# Design review: a nanobody against an iron-sulfur cluster assembly accessory protein

Target, from Nitrospiraceae (possibly one domain of the protein): MDSTETTVTPVITLSEAAAKEVKRLINVQGITEGGLRIGVKGGGCSGLSYTVNFDEKISQYDSVFEIDGIKVIVDAKSAIYLQGTQLDFSKDLTGGAFRFVNPNAQKTCGCGESFSA

Starting nanobody: QVQLVESGGGLVQAGGSLRLSCAASGFTYPIKATWWYRQAPGKEREWVAAILSIDDETWYADSVKGRFTISRDNAKNTVYLQMNSLKPEDTAVYYCNVLSKARPYYHGFYWGQGTQVTVSA

The two are predicted to dock like this:
Amino acid sequence: MDSTETTVTPVITLSEAAAKEVKRLINVQGITEGGLRIGVKGGGCSGLSYTVNFDEKISQYDSVFEIDGIKVIVDAKSAIYLQGTQLDFSKDLTGGAFRFVNPNAQKTCGCGESFSA
Amino acid sequence: QVQLVESGGGLVQAGGSLRLSCAASGFTYPIKATWWYRQAPGKEREWVAAILSIDDETWYADSVKGRFTISRDNAKNTVYLQMNSLKPEDTAVYYCNVLSKARPYYHGFYWGQGTQVTVSA
């Protein structure tokens, strides 16, 4: 098979709502360096937890993506688990929260998702 | 022009071995990591193995530990997946997935077109 061009994909996608909220936070908090760090932590009985933070530091183990005009920082190990997911933001009954939509996130005991933003 | 070419797939009997290759060419920026994924018909793509270029650290999915080995030949810009003790459950299209910069300061994932592996009982 002749593979003359290779498809380039981002680590995650952002919903319209999530991108708007991230940009709002960047502006309100005056974030000028670094970007949105997204990661996955292992812990506890069987669960992986998603993390979302703003971070100013980028290490040699990190990859940096531009998604909807937002700089997104992901370490190489976390990227394994993040591919195919979407970051969403909901303002429904509780005032607002980021969440990841990941079809494979429920293969473990279902320890909740966590955010720190 | 960036190219990723997987090769080495084919038909093999259960218990047999195959070695897949992912040859990379045309990259302006160093490759940072390489993954193998696989996808059986009607199933979701699943991760198989990974290797980092910085220190050659490797990881494997539980379903292939002890049977598959990922390795890298930096001089040939090629990553290998040695698959031993193959089972019918290993039947899938195997894809090479590479992390490198797509432009200054920003990374992207590059995907190959895949190579078919079929393991008969």

The site on the target spans an N-terminal stretch from T6 to V11, a loop and strand from Q60 to E66, and a helix from A76 to Y81, followed by Q83. The nanobody's CDR3 runs along the first two segments, while CDR1, CDR2 and nearby framework residues face the helix and the Q60 loop.

All structures and binding outcomes here are computed predictions, not measurements. Each trial edits the reference, meaning the best design so far, and is compared with it. Edited residues always belong to the binder.

## Trial 1: Y106D

Y106, in CDR3, lies against target V64, F65 and E66. With aspartate here, the design is predicted to bind more weakly. No reliable pose emerges, but the edit plausibly costs ring packing and puts a negative charge near target E66.

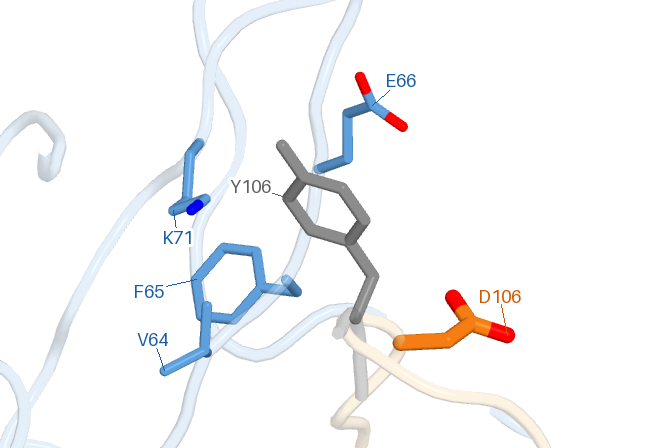
Y106D beside target V64, F65, E66 and K71, with the old side chain gray, the new one orange and target residues blue. Dashes in these pictures mark polar contacts in a single prediction; the text counts only contacts that most of the models share.

## Trial 2: H107E

H107, in CDR3, contacts target S63 and F65 and hydrogen-bonds to the backbone of V64. Glutamate is computed to be unfavorable. The resulting pose is uncertain; a flexible acid may replace the ring poorly, especially near target D62.

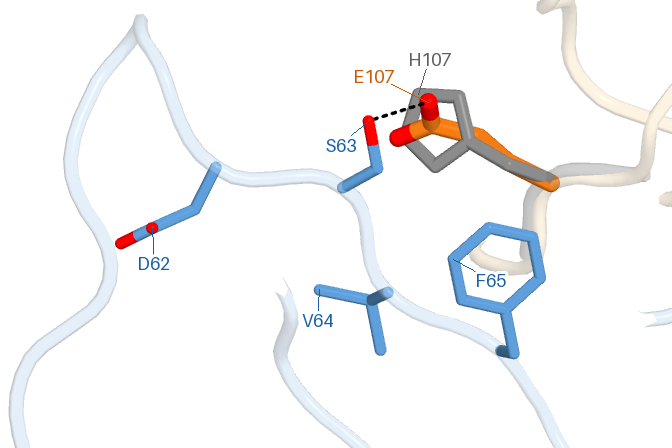
H107E with target D62, S63, V64 and F65.

## Trial 3: G108S

G108, in CDR3, only grazes target V8, T9 and F65. Serine leaves predicted affinity about the same, and the starting design remains the reference. The new residue brushes target V8 and F65, suggesting room for a small side chain but little to gain.

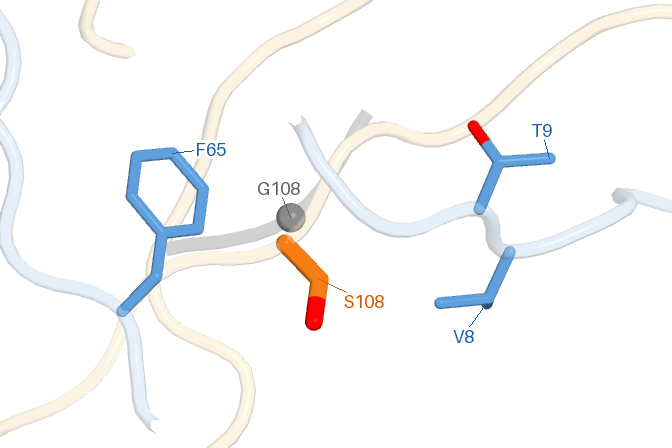
G108S with target V8, T9 and F65.

## Trial 4: Y105K

Y105, in CDR3, makes only glancing contact with target V64. The lysine variant is predicted to bind more tightly and becomes the reference. K105 is just as peripheral, so direct contacts do not explain the gain.

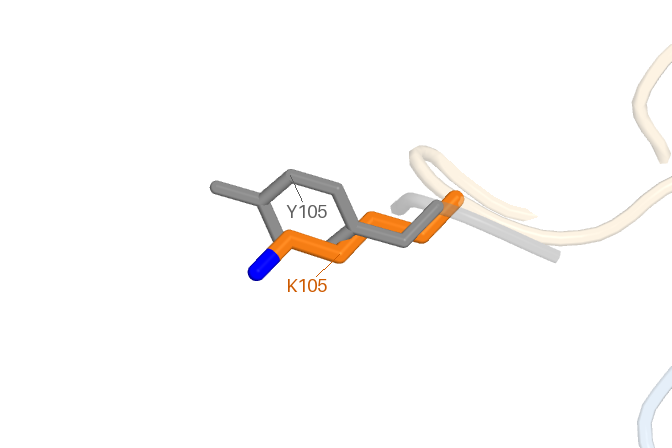
Y105K, with no target residue near enough to be drawn.

## Trial 5: Y106R

In the reference, Y106 rests on target V64, F65, E66 and K71. Arginine is strongly disfavored by the calculation. The binder cannot be placed with confidence. Any attraction to target E66 apparently fails to make up for the aromatic ring.

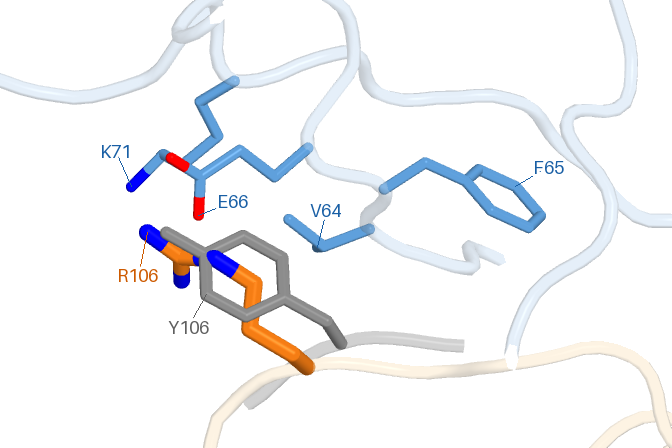
Y106R with target V64, F65, E66 and K71.

## Trial 6: K32D + I54A

K32, in CDR1, hydrogen-bonds to the backbone of target Q60 and D62, while I54, in CDR2, leans on target Q60 and Y61. The pair is expected to reduce affinity. Neither new residue keeps a consistent contact, and packing also disappears between binder L52 and target Y61, and between binder R103 and target E66. The hold on this loop seems to loosen, though the edits cannot be judged separately.

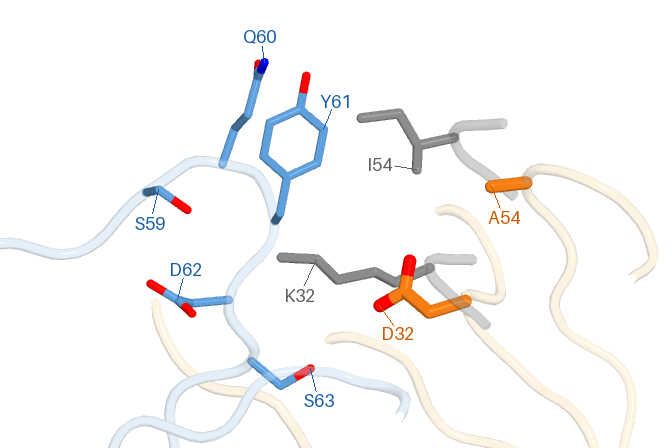
K32D + I54A with target S59 through S63.

## Trial 7: F109Y

F109, in CDR3, pairs its backbone with target T9 and sets its ring among P10, V11, F65 and Q83. The tyrosine variant is predicted to bind more weakly. It keeps the backbone pairing and adds a hydrogen bond to target Q83, but loses F65, while binder L52 leaves target Y61. The hydroxyl may cost more to accommodate in this largely nonpolar pocket than its bond repays.

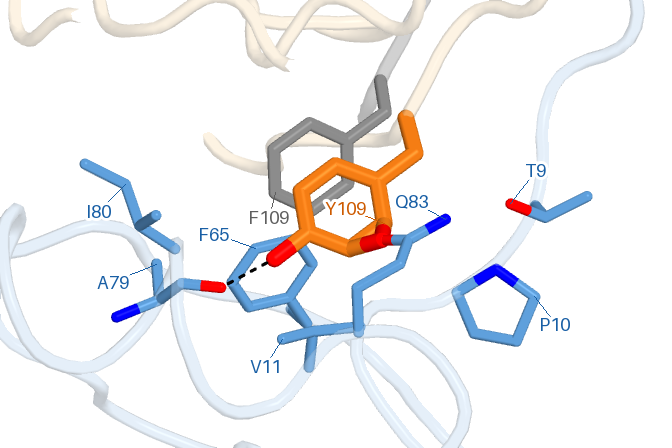
F109Y among target T9, P10, V11, F65 and Q83.

## Trial 8: N97Y

N97, at the base of CDR3, hydrogen-bonds to target Q83. Tyrosine is computed to be highly unfavorable. There is no dependable pose to inspect, but the much larger side chain probably breaks that bond and crowds the interface.

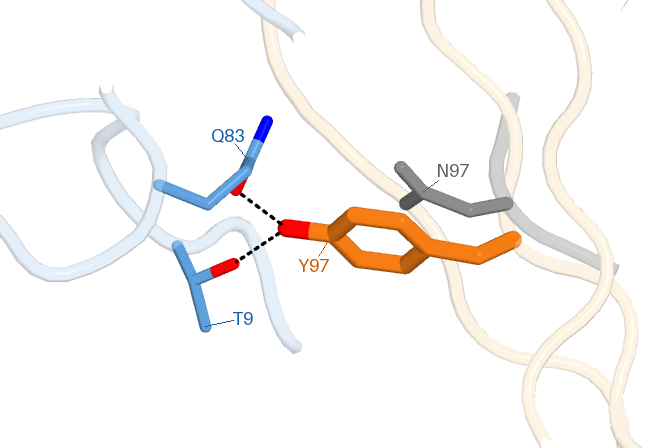
N97Y with target T9 and Q83.

## Trial 9: F109L

F109 sits against target P10, V11, F65 and Q83, with its backbone bonded to T9. The leucine variant is predicted to bind much more tightly and becomes the reference.

L109 retains all these contacts except F65. Binder W35 and Y37 gain packing against target Q83, and binder A50 reaches target I80. In exchange, binder W47, L52 and I54 lose contact with target I80, Y61 and Q60, respectively. A smaller, fully nonpolar side chain may let the neighboring surface settle around target Q83. Tyrosine also gives up target F65, so that loss does not distinguish the two outcomes.

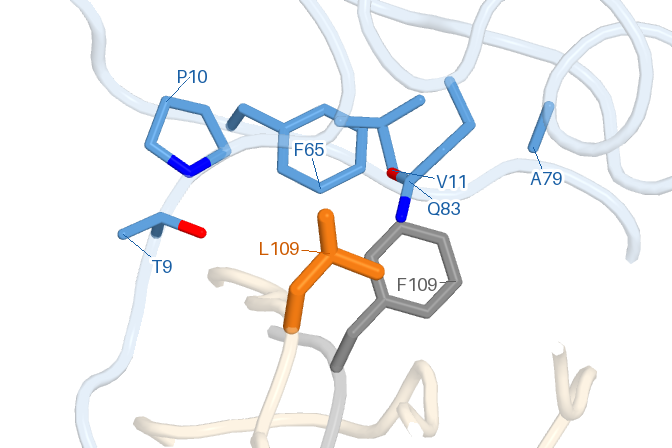
F109L among target T9, P10, V11, F65 and Q83.

## Trial 10: Y110F

Y110, at the end of CDR3, lies over target T6 and V8. Removing its hydroxyl is computed to be about neutral, so the reference stands. F110 has no persistent contact in this model; binder L109 gains packing against target T9, and binder Y106 loses target K71. The hydroxyl appears dispensable.

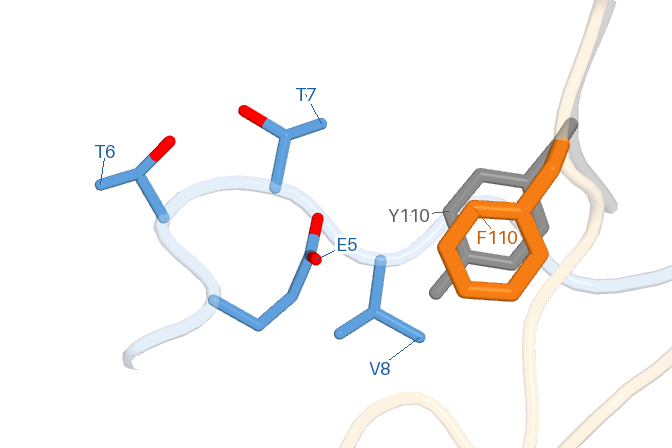
Y110F with target E5, T6, T7 and V8.

## Trial 11: Y106K

Y106 covers target V64, F65, E66 and K71. Lysine is expected to reduce affinity. K106 finds no lasting partner, even with target E66 nearby. Since aspartate, arginine and lysine all fall short, loss of the ring is a likelier cause than the sign of the charge.

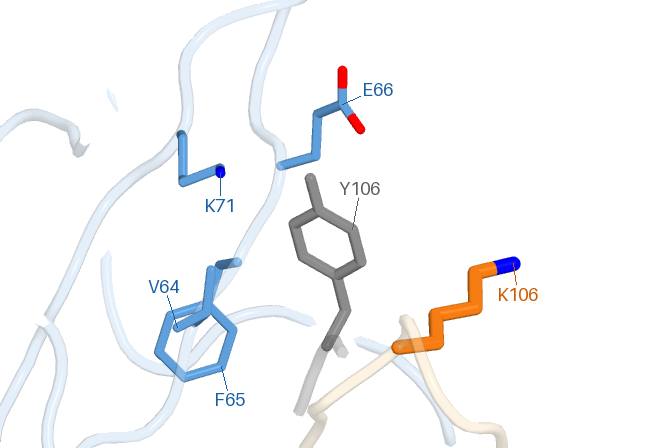
Y106K with target V64, F65, E66 and K71.

## Trial 12: L52Q

L52, in CDR2, now touches A76, K77 and I80 on the target helix. The glutamine variant is predicted to bind about as tightly and is not carried forward. Q52 contacts only target A76 and hydrogen-bonds to its backbone, which may offset the lost packing.

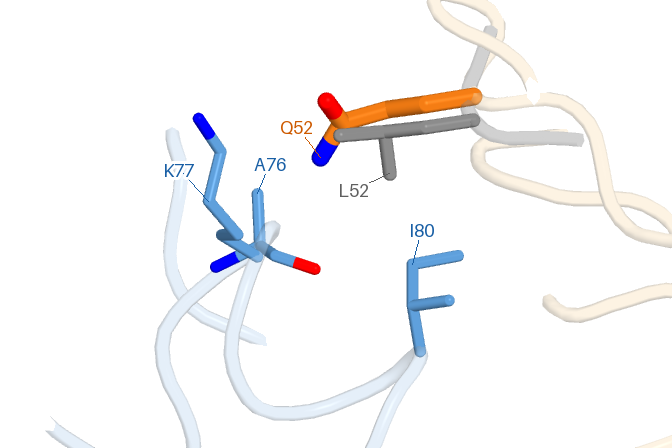
L52Q with target A76, K77 and I80.

## Trial 13: W35F + Y110F

W35, in CDR1, contacts target I80 and Q83, and Y110 contacts target T6 and V8. The pair is expected to enhance affinity, and both edits enter the reference.

F35 keeps target I80, and F110 keeps target T6 and V8. Binder L4 gains a backbone hydrogen bond to target T6, binder Y37 bonds to the backbone of target I80, and binder W47 returns to that same residue. Binder L52 leaves target A76 and I80, and binder W59 loses a hydrogen bond to target Y81. Because Y110F alone is neutral, W35F probably drives the gain, although it may depend on its partner. The smaller ring perhaps lets the framework fit the helix more closely.

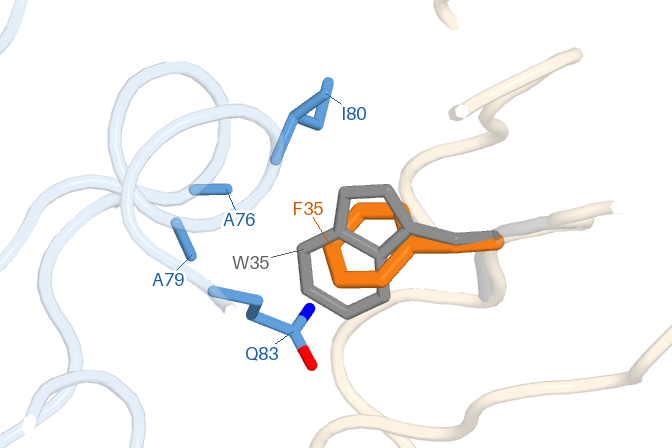
W35F with target A76, A79, I80 and Q83, the old binder laid onto the new pose.

## Trial 14: F35K

F35 rests against target I80. Lysine is computed to be very unfavorable. K35 still reaches that residue, and binder W111 gains contact with target Q83. However, binder Y37 and N97 both lose their hydrogen bonds to target Q83, and binder W47 leaves target Y81. Burying a charge beside the helix likely disturbs this polar network.

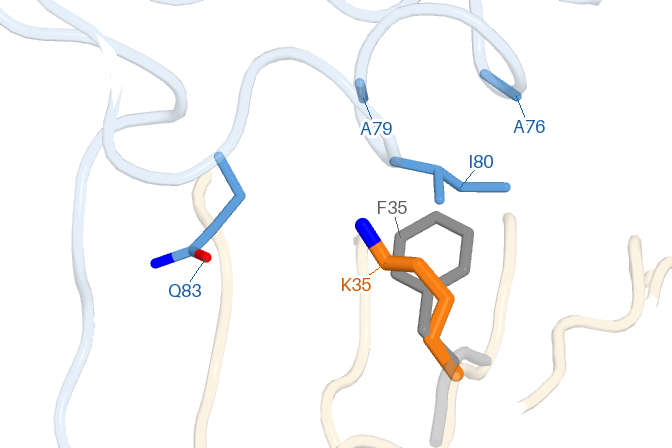
F35K with target A76, A79, I80 and Q83.

## Trial 15: L99T + L109D

In CDR3, L99 touches target S63 and F65, while L109 now touches target V11, F65 and Q83 and pairs with the T9 backbone. The variant is predicted to bind far more weakly. No trustworthy pose results. Both edits put polar groups against the hydrophobic patch around target F65, a plausible cause that cannot be assigned to either alone.

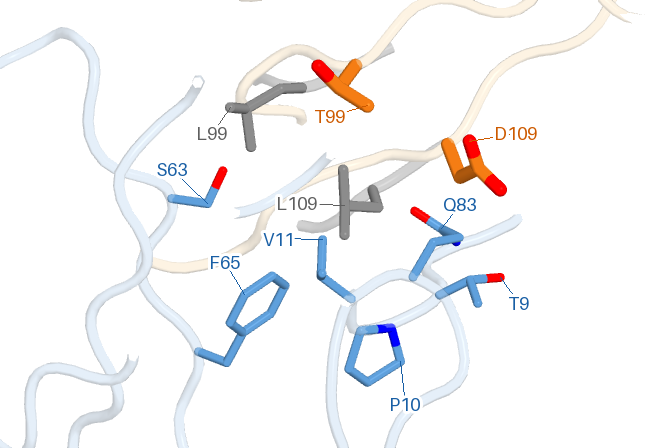
L99T + L109D with target T9, V11, S63, F65 and Q83.

## Trial 16: R103Y + Y106I

R103, in CDR3, forms a salt bridge with target E66, and Y106 lies along target V64, F65 and E66. The combination is heavily disfavored by the calculation. Neither replacement holds a stable contact, and binder L109 loses target F65, although binder L52 gains target A76. Removing the salt bridge and the ring at 106 together probably releases this part of CDR3 from the strand.

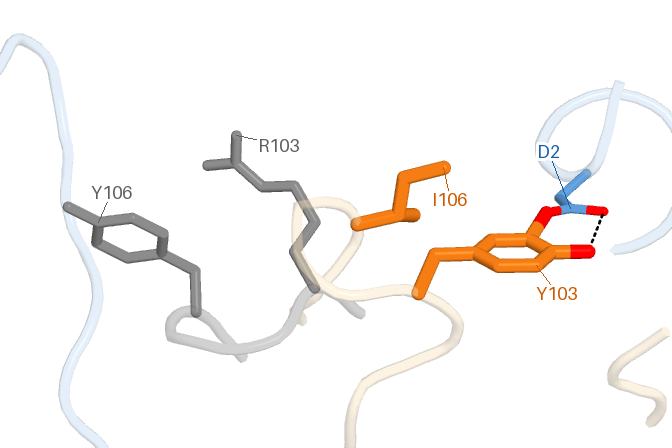
R103Y + Y106I with target D2, the old binder superimposed on the new pose.

## Trial 17: R103D + H107L

R103 pairs with target E66, while H107 contacts target S63 and F65 and bonds to the V64 backbone. These edits are expected to reduce affinity sharply.

D103 has no regular partner. L107 keeps target S63 and F65 and adds V11, but its backbone now pairs with V11 instead of V64. Binder Y106 reaches target P10, and binder D55 bonds to target Y61, while binder K32, W47 and A50 lose their links to target Q60, Y81 and I80, respectively. CDR3 appears to shift, whether through repulsion from target E66, loss of histidine's hydrogen bonding, or both.

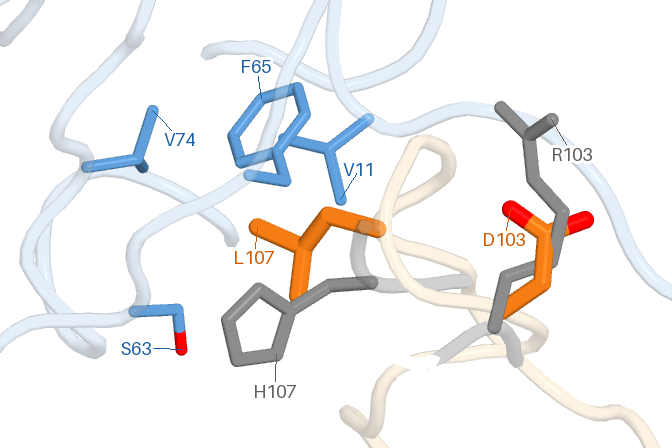
R103D + H107L with target V11, S63, F65 and V74, the old binder laid onto the new pose.

## Trial 18: F35V

F35 meets the target helix at I80. Valine is disfavored by the calculation. V35 preserves that contact, but binder L109 loses target F65. Valine may underfill the space, making phenylalanine a better-sized filler than either valine or tryptophan.

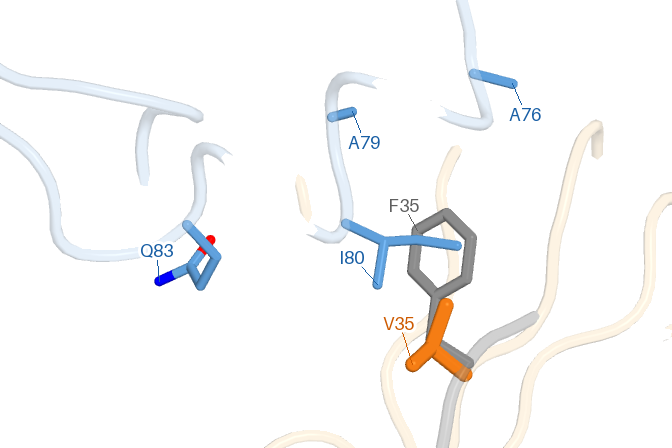
F35V with target A76, A79, I80 and Q83.

## Trial 19: L52I + Y106L

In the reference, L52 touches target Y61, and Y106 touches target V64, F65 and E66. The variant is predicted to bind much more weakly. I52 moves to target A76, and L106 to target V8. Binder L4 and K32 lose hydrogen bonds to target T6 and D62, respectively, and binder W47 leaves target Y81. The result fits a need for the ring at 106, but L52I may contribute.

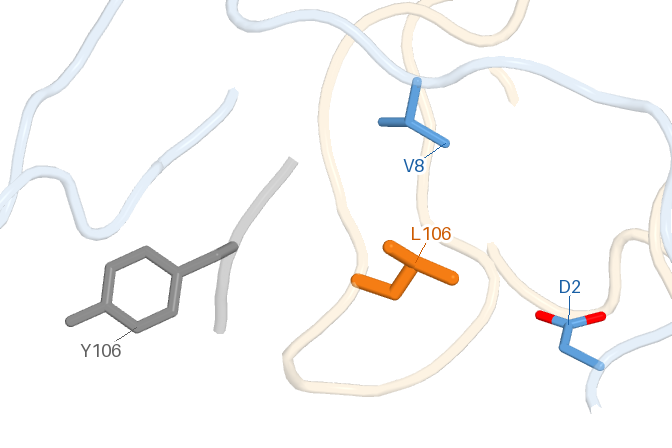
Y106L with target D2 and V8, the old binder superimposed on the new pose.

## Final design: W35F + Y105K + F109L + Y110F

The best design comes from trial 13. It is predicted to bind much more tightly than the starting nanobody, and its interface is modelled with confidence.

Final sequence: QVQLVESGGGLVQAGGSLRLSCAASGFTYPIKATFWYRQAPGKEREWVAAILSIDDETWYADSVKGRFTISRDNAKNTVYLQMNSLKPEDTAVYYCNVLSKARPKYHGLFWGQGTQVTVSA

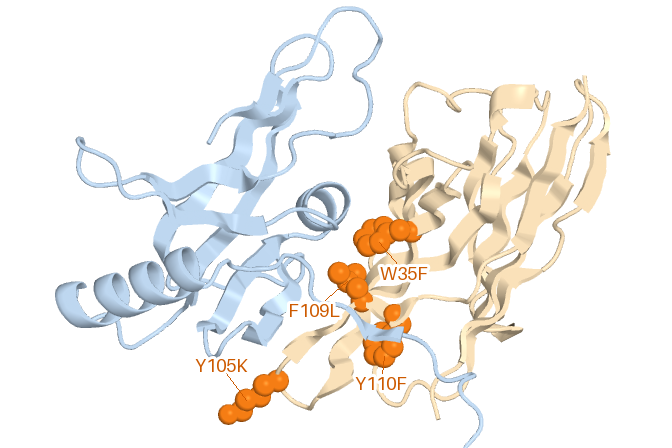
The whole final complex, with the target pale blue, the binder pale orange and side chains that differ from the start as orange spheres.

## What this target wants from a binder

The predictions favor a binder that pairs with two target strands, through backbone hydrogen bonds from binder H107, L109 and W111 to target V64, T9 and T7, respectively. Along the target's S63 to E66 strand, they favor tyrosine at binder position 106 and histidine at 107. Binder L99 and the R103 salt bridge support this strand, and binder K32 and I54 hold the preceding loop, though these four are tested only in paired edits.

Nonpolar side chains of fitting size are favored at two binder positions: leucine at 109, against target V11, F65 and Q83, and phenylalanine at 35, against target I80. Beside them, binder Y37 and the compact N97 supply hydrogen bonds to target Q83. Lysine is favored over tyrosine at 105 for no evident structural reason, while L52Q, G108S and Y110F are each about neutral.

The predictions argue against charge at binder positions 35 and 106, glutamate at 107, tyrosine at 97 or 109, and shrinking 35 to valine. They also disfavor making 99 and 109 polar together, which likely strips the hydrophobic cover from target F65.